Researcher: The target is a bacterial FAS1-like dehydratase domain-containing protein, possibly just one domain of it, and the binder is a 78-residue minibinder.

Target sequence: MRNQVRARHSLDGGVGDSSERGIVRGGVVALISIDRKWIGQEFDVAEFKVSEKGILAFARACGETEPRFTDPSHPDFQAPPTFTSKYVSRRILPEAFPDLGARGFDAGKTVEVLGPLRPNDTLTARSKIADIYEKTGRSGPMIFIVHRMEFFNQDGQPVSIVDWRLVRQPDPE

Starting binder: ERYFVGLIHRRTPEGIVPFNLKQPGDITPEDFLDMIENNEPVEATDLVTGKRYRLTLRLREAPDGELEIEVLKAEELP

The predicted pose of the binder on its target:
Amino acid sequence: MRNQVRARHSLDGGVGDSSERGIVRGGVVALISIDRKWIGQEFDVAEFKVSEKGILAFARACGETEPRFTDPSHPDFQAPPTFTSKYVSRRILPEAFPDLGARGFDAGKTVEVLGPLRPNDTLTARSKIADIYEKTGRSGPMIFIVHRMEFFNQDGQPVSIVDWRLVRQPDPE
Amino acid sequence: ERYFVGLIHRRTPEGIVPFNLKQPGDITPEDFLDMIENNEPVEATDLVTGKRYRLTLRLREAPDGELEIEVLKAEELP
């Protein structure tokens, strides 16, 4: 799946053929030519403070039971592994990102845990587009946009990577 | 050390109930969509009460054309 999308996006990377000139034809999926320049560009930076109270509230809301997530006196007390998924950047997409319409949905987040997050840590979250690809689903073509937030603590150490996967479905012809 | 996290809102006459779908591993967007379209049950936590539920989901097109994840069924787990 990813290889097919990558190859299609790569083949369209120099899109200057007649098919790119904005002609939308019935029965053929319109090529949504989203410039590859967006992939890898940082478009938001935010800072967040982490508190013991915030960790405990998140752990309780998510039903965590392990003492390292629920007991501040535990020697390895730390935020649960998905804690950073709660944070939202100021911008969801780059300012000049193409308008793909309102038709779509939120395909959830993945969280990759890279290190512990503890009370009083300060996080810097850097947002970029990690991937853009197209697939044909049961209801027609879909565009997948991966908003990656990379979290670093006050010592510059990576804490987690959170990928928010947004799906847009352009109107059929 | 990868987790899938989904926040799903159930609209009820009394208001919106936020559910947190969390599981180990990586669920691709395509697989998540397939789970919804196949009405596969998922486990989630009510973020207000901490109670656990088994949800059945579907994609629904709202009158304005937006796609929404709809909770068809929510069964409280023991």

What does the site look like?

Modeller: It includes a target strand running from G104 to V113, a helical patch around A61 and C62, and a surface formed by K135, M142, F144 and R165. All structures and binding effects here are computed with a model rather than measured.

Researcher: What happens with D26L+N38K, in a loop and the first helix of the binder?

Modeller: The pair is predicted to be severely damaging. Leucine at 26 lies against target T110, as aspartate did. N38 hydrogen-bonds to target R138, whereas lysine puts a positive charge beside that arginine. Repulsion is a plausible cause, though the two mutations cannot be separated here. The starting design remains the running best.

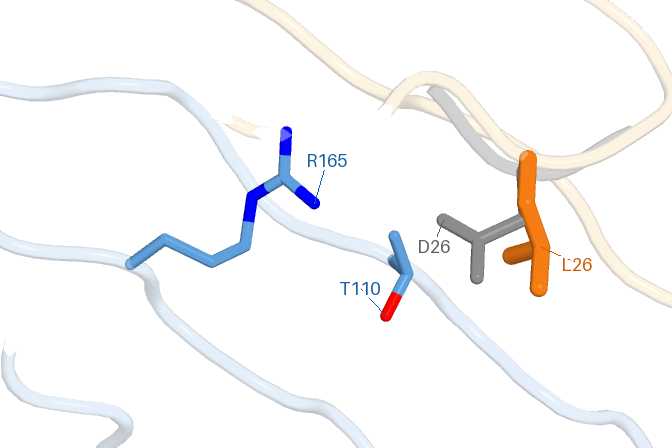
D26L is shown with target T110 and R165; in close-ups the old side chain is gray, the new one orange and target residues blue. The close-ups each come from a single predicted structure, whose polar contacts are dashed; only those that persist from model to model count as bonds in the text.

Researcher: And L67R, in a binder loop?

Modeller: It is expected to reduce affinity sharply. L67 rests against target G104, F105 and Q169, but with arginine the model cannot place the binder reliably. A long, charged side chain probably suits the nonpolar ring of F105 less well than leucine does.

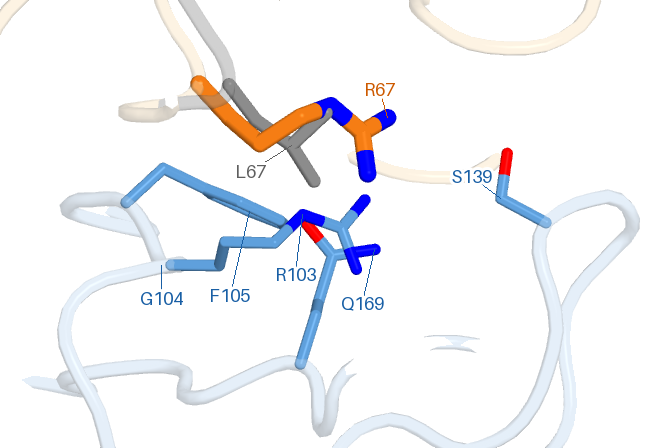
L67R is shown with target R103, G104, F105, S139 and Q169.

Researcher: How about Y3W+F4Q, in the binder's first strand?

Modeller: A large loss of affinity is predicted. Y3 sits against target P81, T82 and V113 while its backbone hydrogen-bonds to V111, and F4 touches G108 and R165. The variant has no dependable binding arrangement. Tryptophan may be too bulky, or glutamine a poor substitute for an aromatic ring.

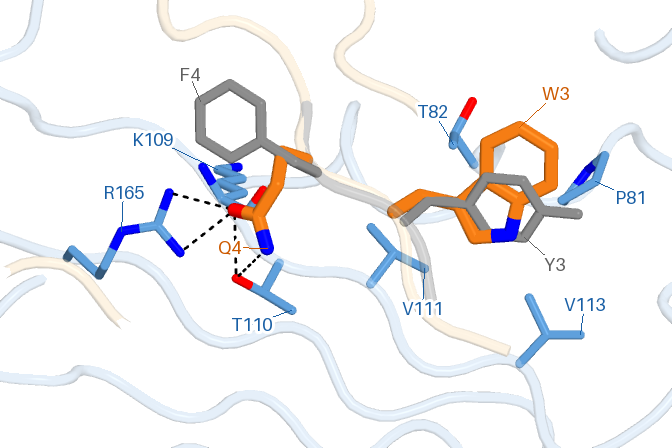
Y3W+F4Q is shown with target P81, T82, K109, T110, V111, V113 and R165.

Researcher: What does E1P+L67V do, with one mutation at the binder's N-terminus?

Modeller: This is predicted to be very damaging, and the binder shifts. Proline keeps the backbone hydrogen bond to target V113 and adds packing there. The shorter valine at 67 still reaches target G104 but loses F105 and Q169. That lost reach may matter, although proline could contribute too.

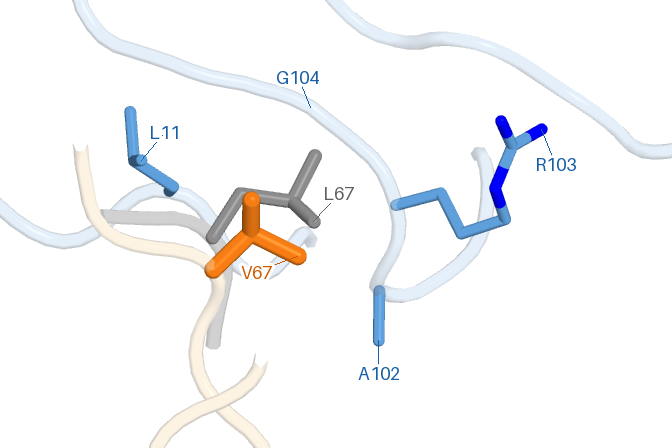
L67V is shown with target L11, A102, R103 and G104, with the old binder laid onto the new pose.

Researcher: What about E1M+D26L?

Modeller: Affinity is expected to fall steeply. Beforehand, the backbone of E1 bonds to target V113 and D26 touches target T110; afterwards, the binder's placement is too uncertain to read contacts. Both mutations trade an exposed-type acidic side chain for a hydrophobic one, but the contacts do not reveal the cause.

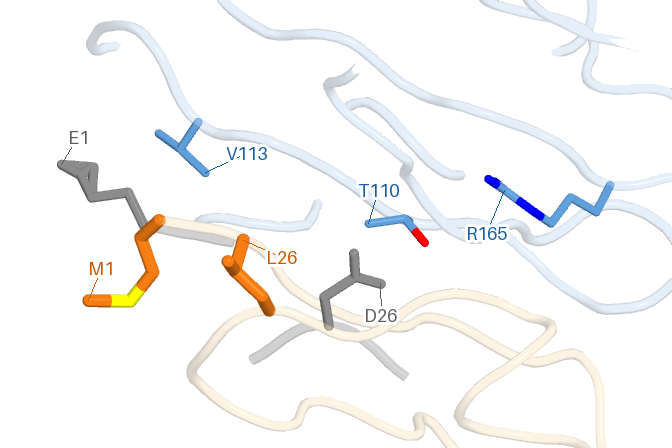
E1M+D26L is shown with target T110, V113 and R165.

Researcher: How does E30S+L47Q fare, in the binder's first helix and a loop?

Modeller: The prediction is that it is heavily damaging. E30 hydrogen-bonds to target Y133 and lies against Y133, K135 and F144, while the small serine retains only K135. Glutamine at 47 merely grazes target A61, where leucine made firm contact. The binder moves, and a new hydrogen bond from its E37 to the backbone of target R138 apparently fails to compensate.

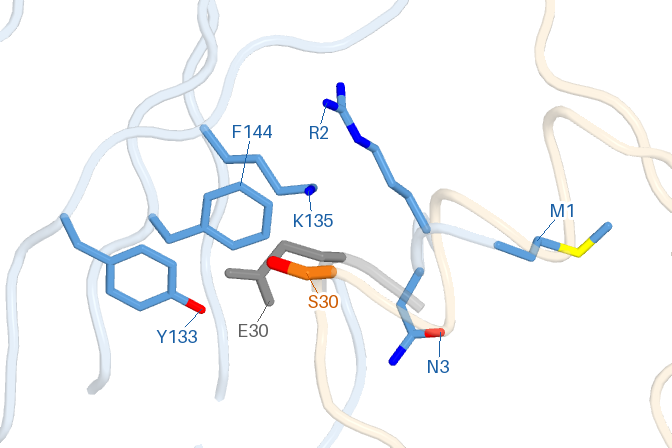
E30S is shown with target M1, R2, N3, Y133, K135 and F144.

Researcher: And L59W, in a binder loop?

Modeller: Here the expected reduction in affinity is large. L59 nestles against target F105, and with tryptophan no reliable complex emerges. The larger, rigid ring may not fit the space that leucine fills.

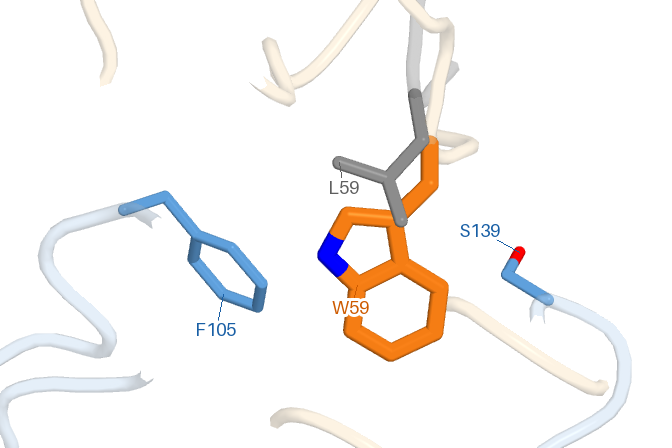
L59W is shown with target F105 and S139.

Researcher: What comes of K22H+L33W, in the binder's second strand and first helix?

Modeller: Together they are predicted to be highly damaging. Histidine at 22 touches target C62 and T82 but gives up lysine's salt bridge to target E64. Tryptophan at 33 keeps target F105 and exchanges M142 for K135 and F144. Binder D34 gains a salt bridge to K135, but binder I27 loses its backbone hydrogen bond to target R165, and binder P29 and E30 lose packing. The bulky ring may be displacing the helix, and the missing lysine charge could also count.

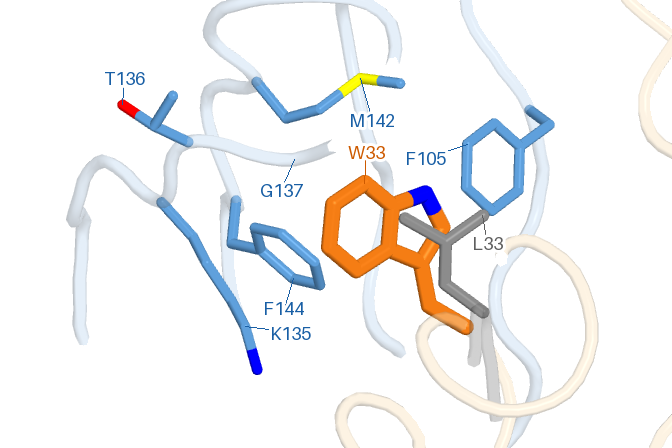
L33W is shown with target F105, K135, T136, G137, M142 and F144.

Researcher: What about N20L+L47K, in the second strand and a loop?

Modeller: This pair is predicted to be advantageous and becomes the running best. Asparagine at 20 only brushes target C62, whereas leucine packs against it. Lysine at 47 maintains the contact with target A61, presumably through the hydrocarbon part of its side chain. Better nonpolar contact with the cysteine is a reasonable explanation, but neither mutation is isolated.

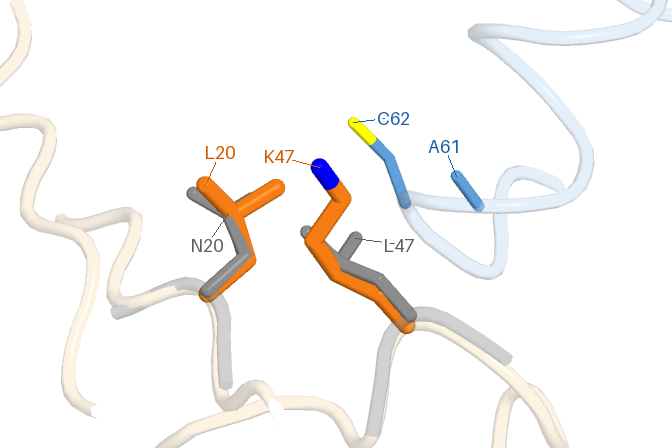
N20L+L47K is shown with target A61 and C62.

Researcher: On that background, what does E1L do?

Modeller: It is expected to reduce affinity, so it is not kept. Glutamate and leucine make the same backbone hydrogen bond to target V113, which leaves the loss unexplained by the contacts.

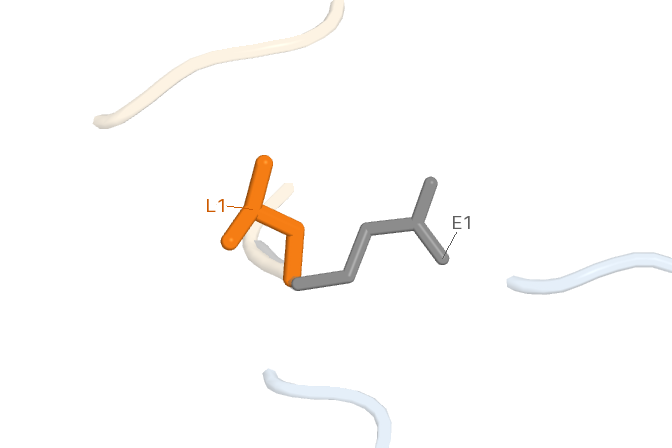
E1L is shown, with no target residue close enough to draw.

Researcher: And E1D+E30K?

Modeller: The combination is predicted to be damaging. Aspartate at 1 preserves the backbone bond to target V113, but lysine at 30 loses glutamate's contacts with target Y133, K135 and F144. The binder shifts: its D31 and D34 engage K135 and its L33 reaches F144, while its I27 and P29 let go of target R165, and P29 also leaves F144. Reversing the charge beside K135 is a likely factor, though E1D may share responsibility.

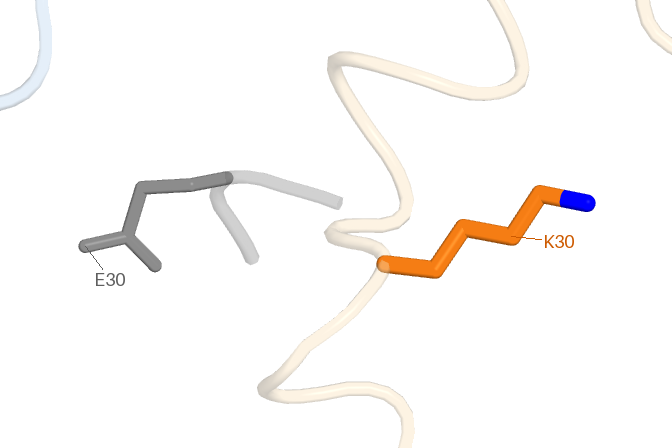
E30K is shown with the old binder laid onto the new pose and no target residue close enough to draw.

Researcher: How does G6V+L7V turn out, in the binder's first strand?

Modeller: It is expected to enhance affinity, and both mutations join the running best. Glycine at 6 hardly reaches target G108, while valine packs onto it. Neither leucine nor valine at 7 holds a steady target contact. Some packing disappears elsewhere: binder V5 with target S85, binder E30 with target Y133, and binder L67 with target R103. Valine may fill the space over G108, and its branched side chain generally favors strands, so either mutation could help.

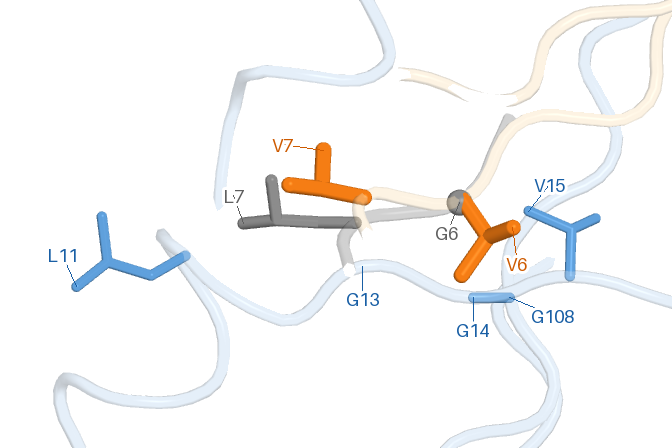
G6V+L7V is shown with target L11, G13, G14, V15 and G108.

Researcher: What about V48A, in a binder loop?

Modeller: It is predicted to be tolerated, with essentially no change, and valine stays. Neither side chain makes a lasting contact with the target, which fits the neutral result.

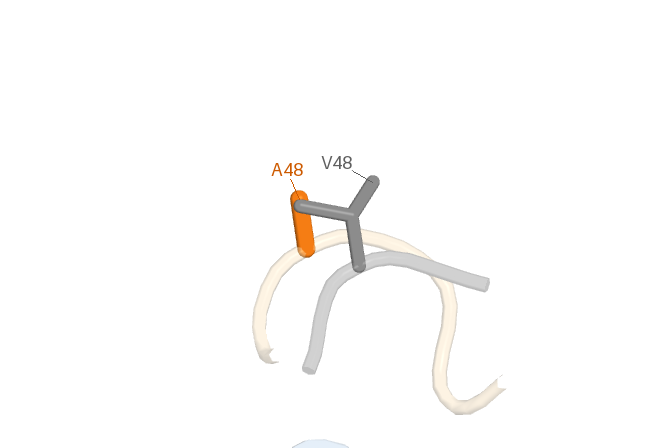
V48A is shown, with no target residue close enough to draw.

Researcher: And E61T, also in a binder loop?

Modeller: Expected affinity is about the same, and the running best keeps glutamate. Threonine gives up the salt bridge to target R103, while binder E30 regains packing with target Y133 and binder L67 with target Q169. Either those gains offset the loss or the bridge contributes little.

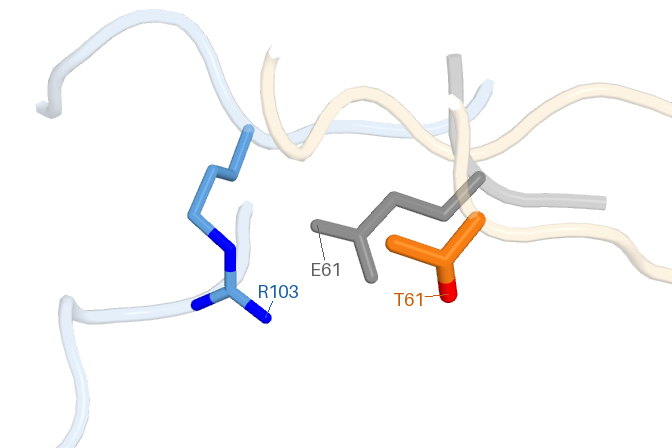
E61T is shown with target R103.

Researcher: What does L20F do, in the second strand?

Modeller: The mutation is predicted to be advantageous and enters the running best. Leucine contacts target C62, and phenylalanine keeps that while reaching target F58. The binder shifts, and its V5 gains packing with target K109. As this is a single mutation, the gain belongs to position 20, probably because the ring covers more nonpolar surface.

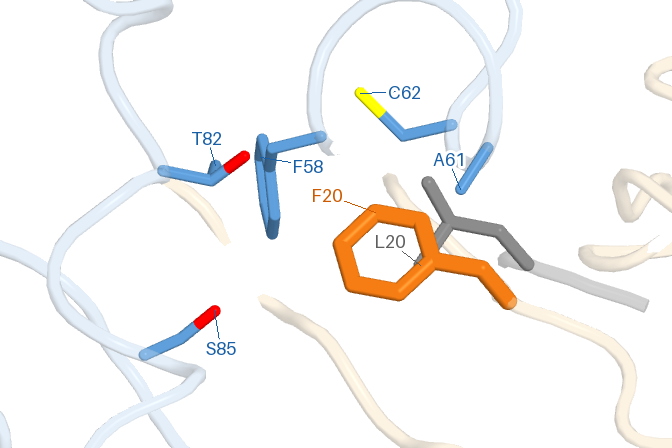
L20F is shown with target F58, A61, C62, T82 and S85.

Researcher: Which design is best overall?

Modeller: The one carrying G6V+L7V+N20F+L47K. Its predicted binding is far better than the start's, and its interface is modelled with confidence.

Final binder: ERYFVVVIHRRTPEGIVPFFLKQPGDITPEDFLDMIENNEPVEATDKVTGKRYRLTLRLREAPDGELEIEVLKAEELP

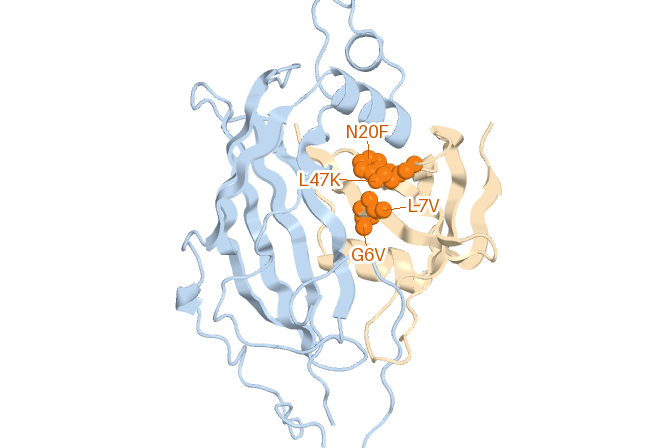
The whole final complex is shown with the target pale blue, the binder pale orange and side chains that differ from the start as orange spheres.

Researcher: So what does this target want from a binder?

Modeller: The predictions favor a binder strand whose backbone pairs with target K109, V111 and V113 through binder positions 5, 3 and 1. Glutamate is preferred to leucine at 1, and the favored strand keeps aromatic Y3 and F4, with valines at 6 and 7. At the target's helical patch, binder position 20 favors phenylalanine against F58 and C62, with lysine accommodated at 47 beside A61.

Around target F105, the predictions favor leucines at binder 33, 59 and 67, and argue against tryptophan at 59 or arginine at 67. Paired mutations suggest, less firmly, keeping binder K22 opposite target E64 and binder E30 beside target Y133 and K135, and avoiding extra bulk at 33 or a positive charge at 38 near target R138. Binder positions 48 and 61 appear more forgiving.